The starting design is a nanobody modelled against an ArsR family transcriptional regulator from Corynebacterium renale. It sits on a largely helical face of the target, with CDR2 supplying most of the contact.

Target sequence: MPYSSRGDSVSPASVLLSAISSPLRMQLIFLLADGNRTVGEMVQAVAKSQPLVSQNLKILKETGVVTCTRQGRAMIYHLNKTSVLDLIALAHKIAVEESPSLEDF

Starting nanobody: DVQLVESGGGVVQPGGSLRLSCVASGYSISYLDVGWYRQAPGKEREKVAHIYLFGFTEYADSAKGRFTISRDESKNTVYLQMNSLRPEDTAAYYCRATRVSRGEEYWGQGTLVTVSS

Folding the sequences together gives this model.
């Protein structure tokens, strides 16, 4: 993908928000808040392909939102930055607040 | 200080339907992770259905296709619609809510469901 070398520093907040903004990644976060899971368990719960789920878990792992550990032959994913749940809930609250219409100005 | 009160249990014949209600107070269900669990005599409590933030749902295999979890934010209530009931669905049904970022977990008192001919 081409990118501008002038796409300067990206704030850690911007990186985090980008990582959690996907509907699929939010579903993965919610599943892991309920309990630790394998990739296969998450694939069944979200009804998406394993490559797609794995790609999205990698995005969450790269930002530290989730982590994984080895348990026998399985990789078990864990929610790490649990405060993202508060962030997501606040974003929802803001999104459903009524905005004044242009007519009110 | 979330309080949960279940209702809607009862005695029903096989193939019948029941609708369980879990009314929350002290906090908005819009910000809670809510699930239905059940426990038959002599068995461990098991998850039946779960509704996550933004309406994403998950079901145990035993419930898929027969049970539907839903919520009504205006009534601060989560429902479990149970159709095609079988004798093995007989259990005490419990509502569980979690304020997930705080690790706080709340349970209701339970409502009894009996499926018998």
């Amino acid at each position: 993908m081409p990118y501008s070398s002038r796409g300067d520093s990206v704030s850690p907040a911007s990186v985090l928000l980008s990582a959690i903004s996907s509907p699929l990644r939010m579903q993965l976060i919610f599943l892991l808040a309920d309990g630790n899971r394998t990739v296969g368990e998450m694939v069944q719960a979200v009804a998406k392909s394993q490559p797609l789920v794995s790609q999205n878990l990698k995005i969450l792992k790269e930002t530290g939102v989730v982590t994984c550990t080895r348990q026998g032959r399985a990789m078990i994913y864990h929610l790490n930055k649990t405060s993202v749940l508060d962030l997501i809930a606040l974003a929802h609250k803001i999104a459903v607040e009524e905005s004044p219409s242009l007519e009110d100005f | 200080d979330v309080q949960l009160v279940e209702s809607g249990g009862g005695v029903v014949q096989p193939g019948g339907s029941l609708r369980l209600s879990c009314v929350a107070s002290g906090y908005s269900i819009s910000y809670l992770d809510v699930g239905w669990y059940r426990q038959a005599p002599g068995k461990e409590r098991e998850k039946v259905a779960h509704i996550y933030l933004f309406g994403f749902t998950e079901y145990a295999d035993s419930a898929k296709g027969r049970f539907t979890i839903s919520r009504d934010e205006s009534k601060n209530t989560v429902y479990l619609q149970m159709n095609s009931l079988r004798p093995e669905d007989t259990a005490a049904y419990y509502c569980r809510a979690t304020r997930v970022s705080r690790g706080e977990e709340y349970w209701g008192q339970g409502t009894l469901v009996t499926v018998s001919s």

Residues are numbered sequentially along each chain, not by an antibody scheme. Every structure and effect described here is predicted, and none is measured.

The binder's Tyr52, Leu53, Phe54 and Phe56 cover a mostly nonpolar patch around the target's Phe30 and Leu31. Beside it, the binder's Lys47 and Arg96 form salt bridges with target Asp34, and its Glu58 pairs with target Arg37. Binder Tyr31, Val100 and Ser101 meet the helix carrying target Leu85, Asp86 and Lys93. Each mutant is made from, and compared with, the best design so far, called the parent.

The first substitution, H50N, replaces a CDR2 histidine that only grazes the target's Asp34. Following H50N, predicted binding is enhanced, and the mutant becomes the parent. Asn50 has no steady contact with the target, so the contacts do not explain the gain.

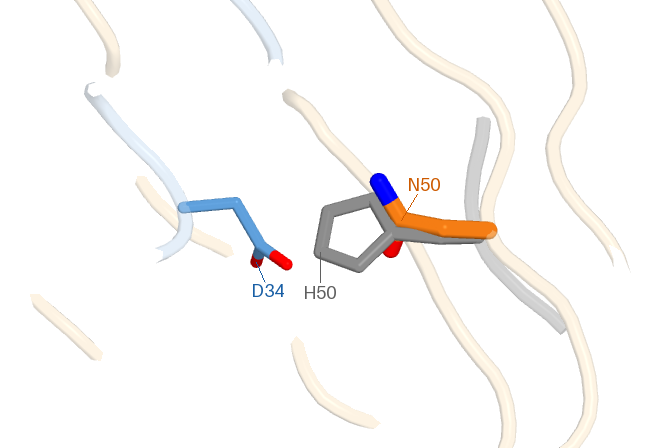
H50N near target Asp34, with the old side chain in gray, the new one in orange and the target in blue. Only one of the repeated predictions is pictured each time, with dashes for its possible hydrogen bonds; only those that persist from model to model count as bonds in the text.

Y52H alters a CDR2 tyrosine that lies against the target's Phe30, Leu31 and Asp34 and hydrogen bonds to Asp34 and Arg37. The substitution is worth a look, because it severely impairs predicted binding. The mutant cannot be placed on the target with confidence. Histidine is shorter and lacks the hydroxyl, so it probably cannot serve both the nonpolar patch and the charged residues beside it.

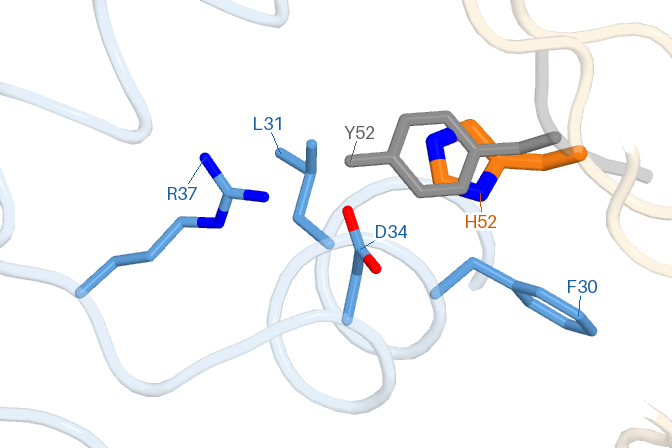
Y52H with target Phe30, Leu31, Asp34 and Arg37.

F56S removes a CDR2 ring that rests on the target's Gln27, Leu31, Ala45 and Val46. The binder with F56S is expected to bind far less avidly than the parent. No reliable pose emerges, probably because a small polar side chain leaves this largely hydrophobic surface uncovered.

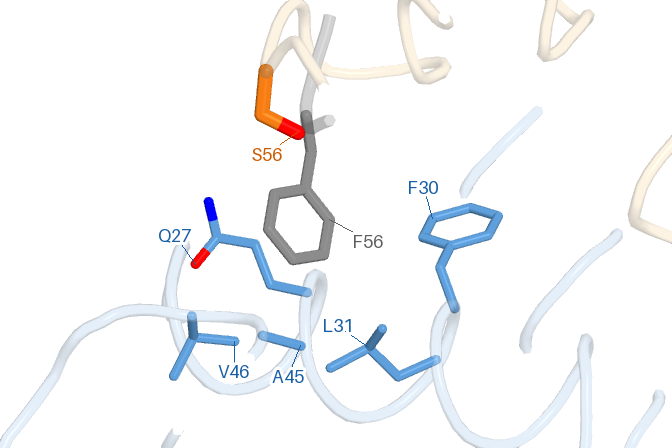
F56S with target Gln27, Phe30, Leu31, Ala45 and Val46.

F56V puts valine in place of the same ring. According to the prediction, this mutant binds much worse than the parent, and its position on the target is also uncertain. Hydrophobicity alone appears insufficient, since valine lacks the reach and broad, flat face of phenylalanine.

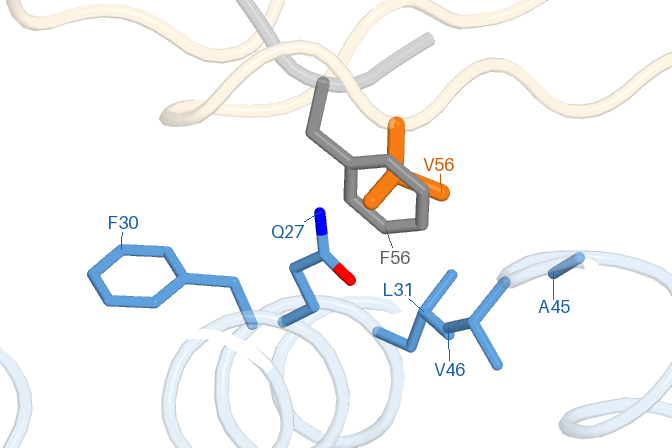
F56V with target Gln27, Phe30, Leu31, Ala45 and Val46.

In CDR1, Y31S shortens a side chain that leans on the target's His92 and Lys93. With this substitution, predicted affinity holds roughly steady, and the parent is retained. Ser31 makes no lasting contact, and binder Phe56 loses touch with target Ala45. In this parent, the tyrosine's packing seems to contribute little.

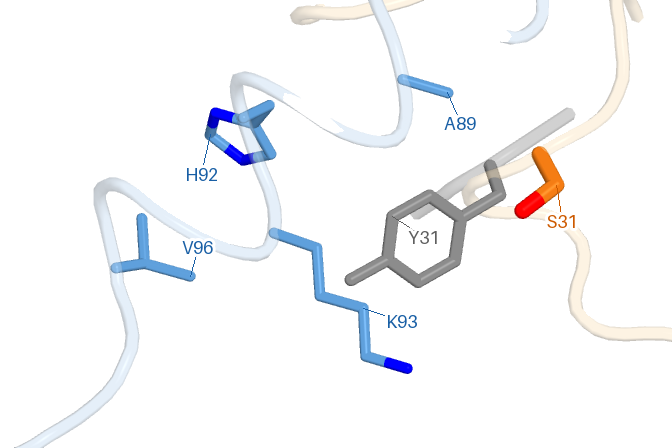
Y31S with target Ala89, His92, Lys93 and Val96.

S101T adds a methyl group to a CDR3 serine that, in this parent, just brushes the target's Asp86. Following S101T, predicted binding is reduced. The mutant has no dependable pose, so the cause is uncertain, but a branched side chain may fit poorly against the target helix.

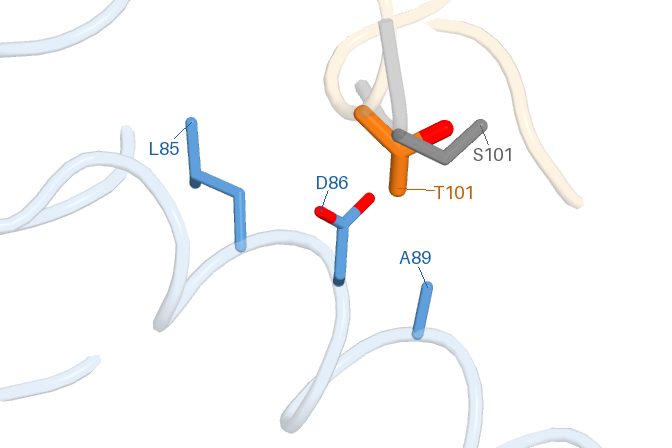
S101T with target Leu85, Asp86 and Ala89.

D33Q replaces a CDR1 aspartate that has no steady contact with the target. This substitution deserves attention, because it greatly improves predicted binding, and the mutant becomes the parent. Gln33 packs against the target's Asp34 and hydrogen bonds to it. Binder Asn50 now also hydrogen bonds to Asp34, and binder Tyr31 reaches target Ala89. The likely explanation is that a negative charge near the target's carboxylate has given way to a longer, neutral side chain that can donate a hydrogen bond.

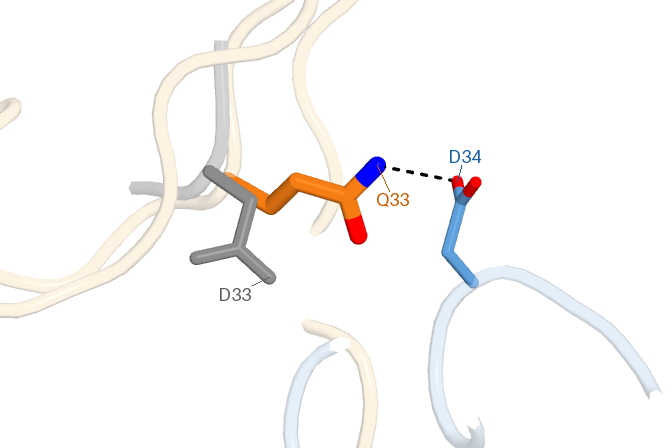
D33Q with target Asp34.

F56D returns to the ring lying on the target's Gln27, Leu31, Ala45 and Val46. The binder with F56D should, by the prediction, bind far less avidly than the parent. No trustworthy pose is found. Like serine and valine, aspartate is probably too small, and it also brings a charge to a surface that offers little to compensate for lost water.

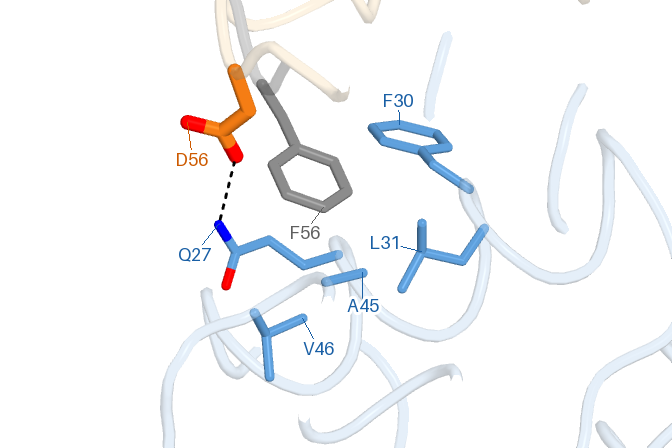
F56D with target Gln27, Phe30, Leu31, Ala45 and Val46.

I29L exchanges a CDR1 isoleucine, which makes no stable contact with the target, for its isomer. According to the prediction, the mutant binds about as well as the parent, and it is not carried forward. Leu29 likewise stays off the target, as fits a conservative change outside the interface.

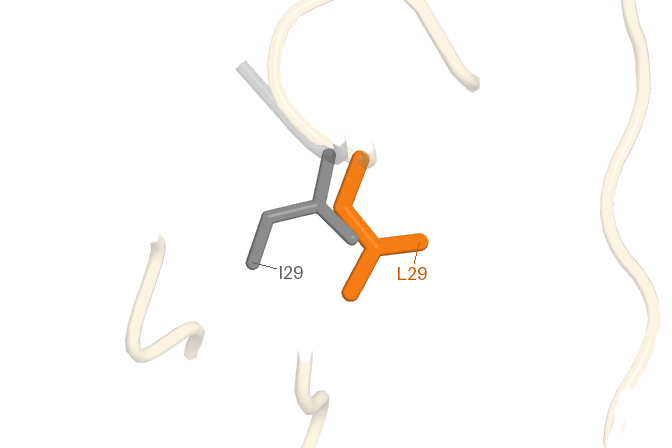
I29L, with no target residue close enough to be drawn.

Y52H is now made in the parent carrying Gln33, where the tyrosine still covers the target's Phe30, Leu31 and Asp34 and hydrogen bonds to Asp34 and Arg37. With the binder so modified, its predicted affinity falls. His52 keeps the packing but forms neither hydrogen bond, while binder Gln33 gains one to the backbone of target Phe30. Because the packing survives, the tyrosine's polar contacts are the likelier source of the difference.

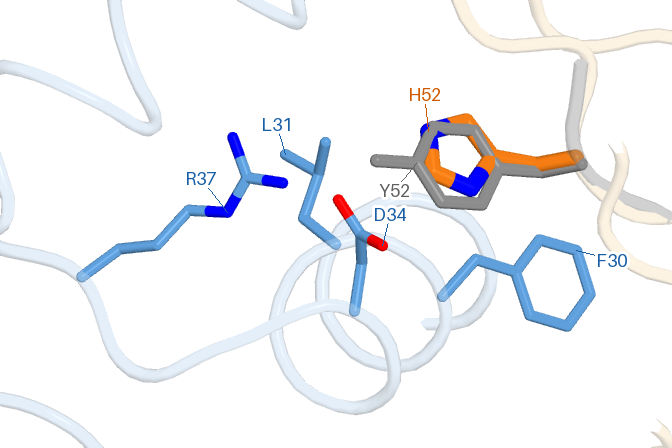
Y52H in the Gln33 parent, with target Phe30, Leu31, Asp34 and Arg37.

L53M changes a CDR2 leucine whose only partner is the target's Phe30. Following L53M, predicted binding is enhanced, and this mutant becomes the parent. Met53 keeps Phe30 and extends to target Leu85 and Ala89, so its longer, flexible chain probably fills this hydrophobic space more completely. Neighbouring contacts shift too. Binder Tyr31 hydrogen bonds to target His92 and packs against Lys93, binder Phe56 meets target Phe30, and binder Tyr52 gives up its hydrogen bond to target Asp34.

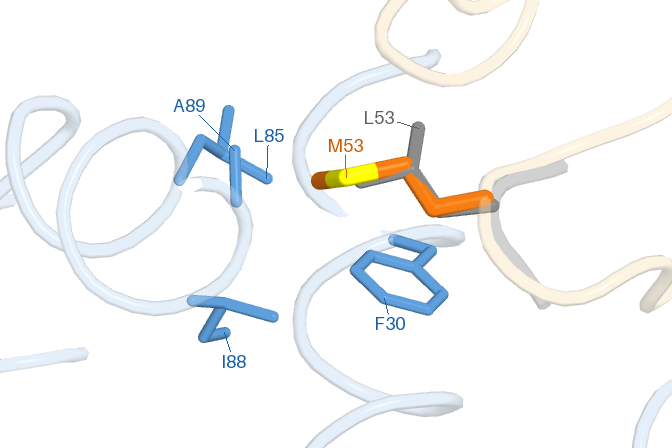
L53M with target Phe30, Leu85, Ile88 and Ala89.

Y52H is next made alongside Met53. Here the tyrosine touches the target's Phe30, Leu31 and Asp34 and hydrogen bonds to Arg37. The substitution is instructive, because it again impairs predicted binding. His52 stays against Phe30 and Asp34 but reaches neither Leu31 nor Arg37. The link to Arg37 is lost in both histidine mutants that can be placed, which suggests that the length and hydroxyl of tyrosine matter.

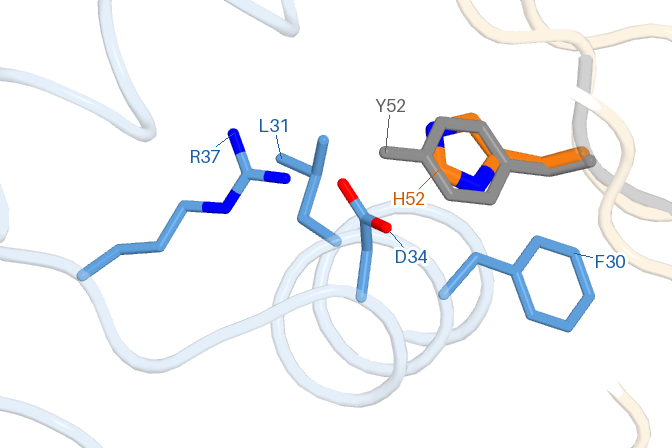
Y52H in the Met53 parent, with target Phe30, Leu31, Asp34 and Arg37.

R96D reverses the charge of the CDR3 arginine that forms a salt bridge with the target's Asp34. The binder with R96D is expected to bind much less avidly than the parent. Asp96 has no steady partner. Binder Tyr52 regains its hydrogen bond to Asp34, and binder Phe56 trades target Phe30 for Ala45. Losing the salt bridge and placing a negative charge near Asp34 probably both contribute, in keeping with the result of D33Q.

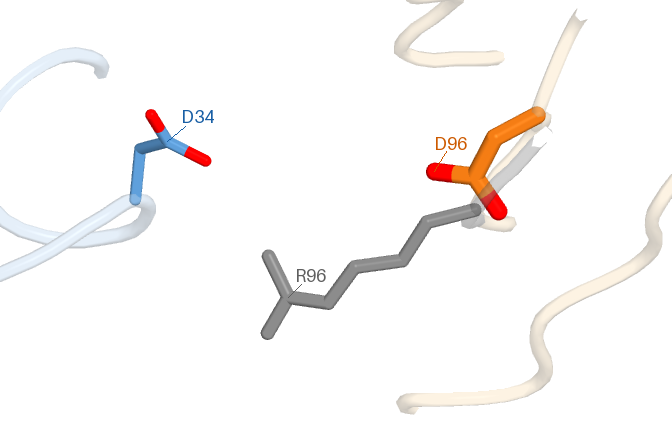
R96D with target Asp34.

F56Y adds a hydroxyl to the ring that now lies on the target's Gln27, Phe30 and Leu31. According to the prediction, this mutant binds worse than the parent. Tyr56 keeps Gln27 and Phe30 but loses Leu31, and binder Glu58 parts from target Ala45. The penalty is milder than those of serine, valine and aspartate in earlier parents. The ring probably preserves much of the fit, while the hydroxyl displaces it somewhat.

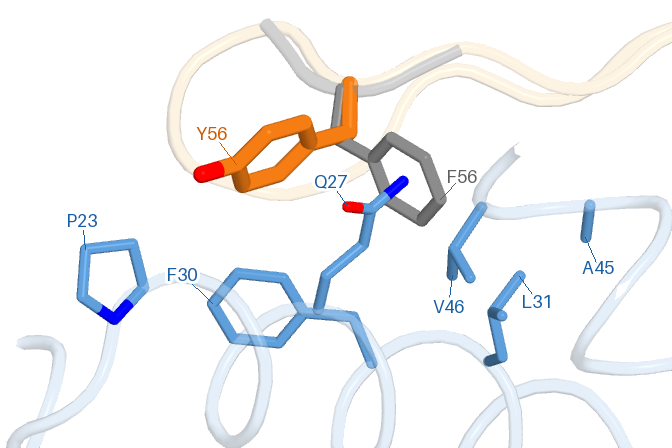
F56Y with target Pro23, Gln27, Phe30, Leu31, Ala45 and Val46.

Y31K replaces the CDR1 tyrosine, which in this parent contacts the target's Ala89, His92 and Lys93 and hydrogen bonds to His92. With this substitution, predicted affinity falls sharply, and no confident placement is obtained. Serine was tolerated here earlier, so loss of the ring may not be the whole cause. Lysine could be repelled by the target's Lys93, and the tyrosine may also matter more now that it is more closely engaged.

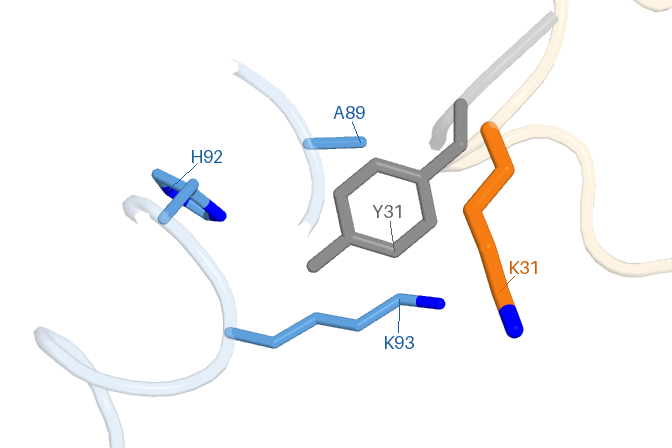
Y31K laid onto the parent's pose, with target Ala89, His92 and Lys93.

S101L alters the CDR3 serine, which now hydrogen bonds to the target's Asp86. Following S101L, predicted binding is greatly reduced. Leu101 presses against Asp86 but cannot hydrogen bond through its side chain. Elsewhere, binder Tyr31 loses its hydrogen bond to target His92, binder Gln33 its packing on target Asp34, and binder Phe56 its contact with target Phe30, although binder Tyr52 recovers its bond to Asp34. Together with S101T, this suggests that added bulk here unsettles the wider interface.

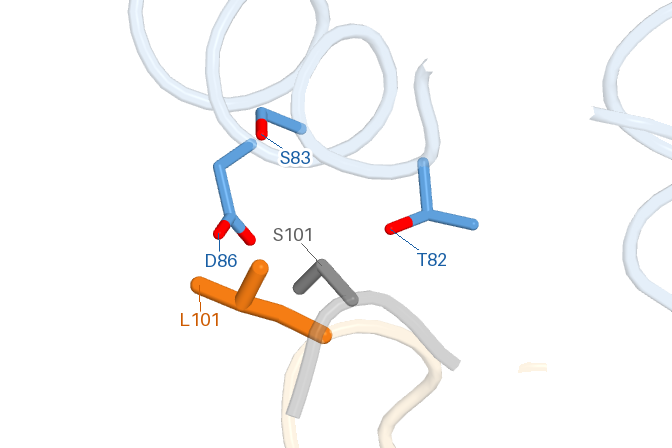
S101L with target Thr82, Ser83 and Asp86.

M53P replaces the CDR2 methionine that spans the target's Phe30, Leu85 and Ala89. The substitution is worth examining, because it strongly impairs predicted binding. Pro53 touches only Phe30. Binder Phe56 loses that same target residue, while binder Tyr52 regains its hydrogen bond to target Asp34. Leucine also reached only Phe30, yet differed less from methionine in outcome, so proline's rigid backbone may additionally distort the loop.

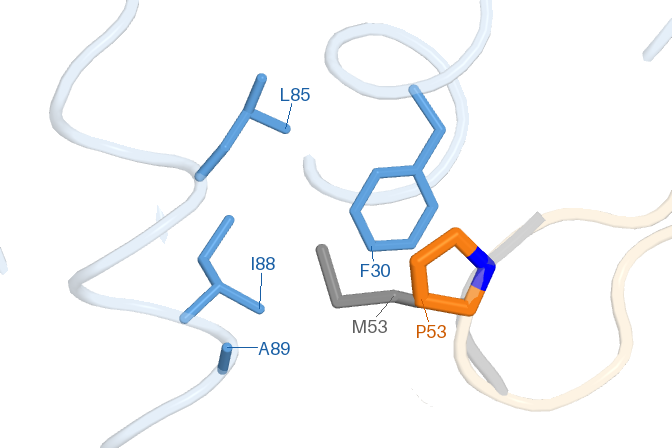
M53P with target Phe30, Leu85, Ile88 and Ala89.

The best design carries H50N, D33Q and L53M. It is predicted to bind far better than the starting nanobody, and its interface is modelled with confidence.

Final nanobody: DVQLVESGGGVVQPGGSLRLSCVASGYSISYLQVGWYRQAPGKEREKVANIYMFGFTEYADSAKGRFTISRDESKNTVYLQMNSLRPEDTAAYYCRATRVSRGEEYWGQGTLVTVSS

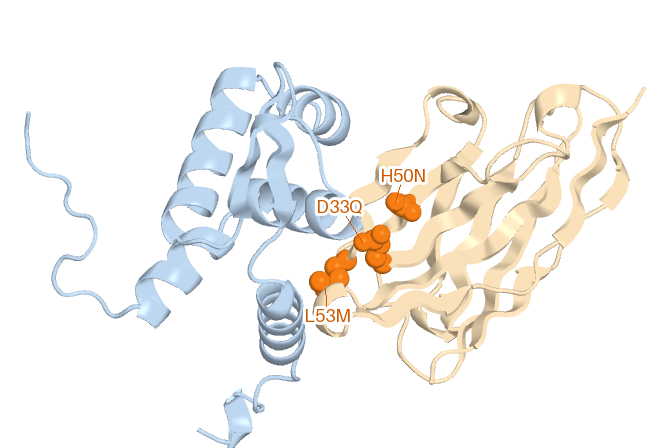
The final complex, with the target in pale blue, the binder in pale orange and the side chains that differ from the start as orange spheres.

The predictions favor a binder that covers the target's hydrophobic patch around Phe30 and Leu31 with large side chains. Phenylalanine is preferred at binder position 56, a flexible methionine at 53 to reach target Leu85 and Ala89, and tyrosine at 52 to join the patch to target Arg37. Around target Asp34 they favor positive charge and hydrogen bond donors, supplied by the binder's Arg96, Gln33 and Asn50. At the edges, a small serine at binder position 101 suits target Asp86, and binder Tyr31 fits against target His92 and Lys93, although serine served about as well in an early parent. The binder's Lys47, Phe54, Glu58 and Val100 also make contacts, but they were never varied, so their importance is untested.

The predictions disfavor acidic residues at binder positions 33 and 96, small or polar replacements at 56, histidine at 52, proline at 53, lysine at 31 and extra bulk at 101.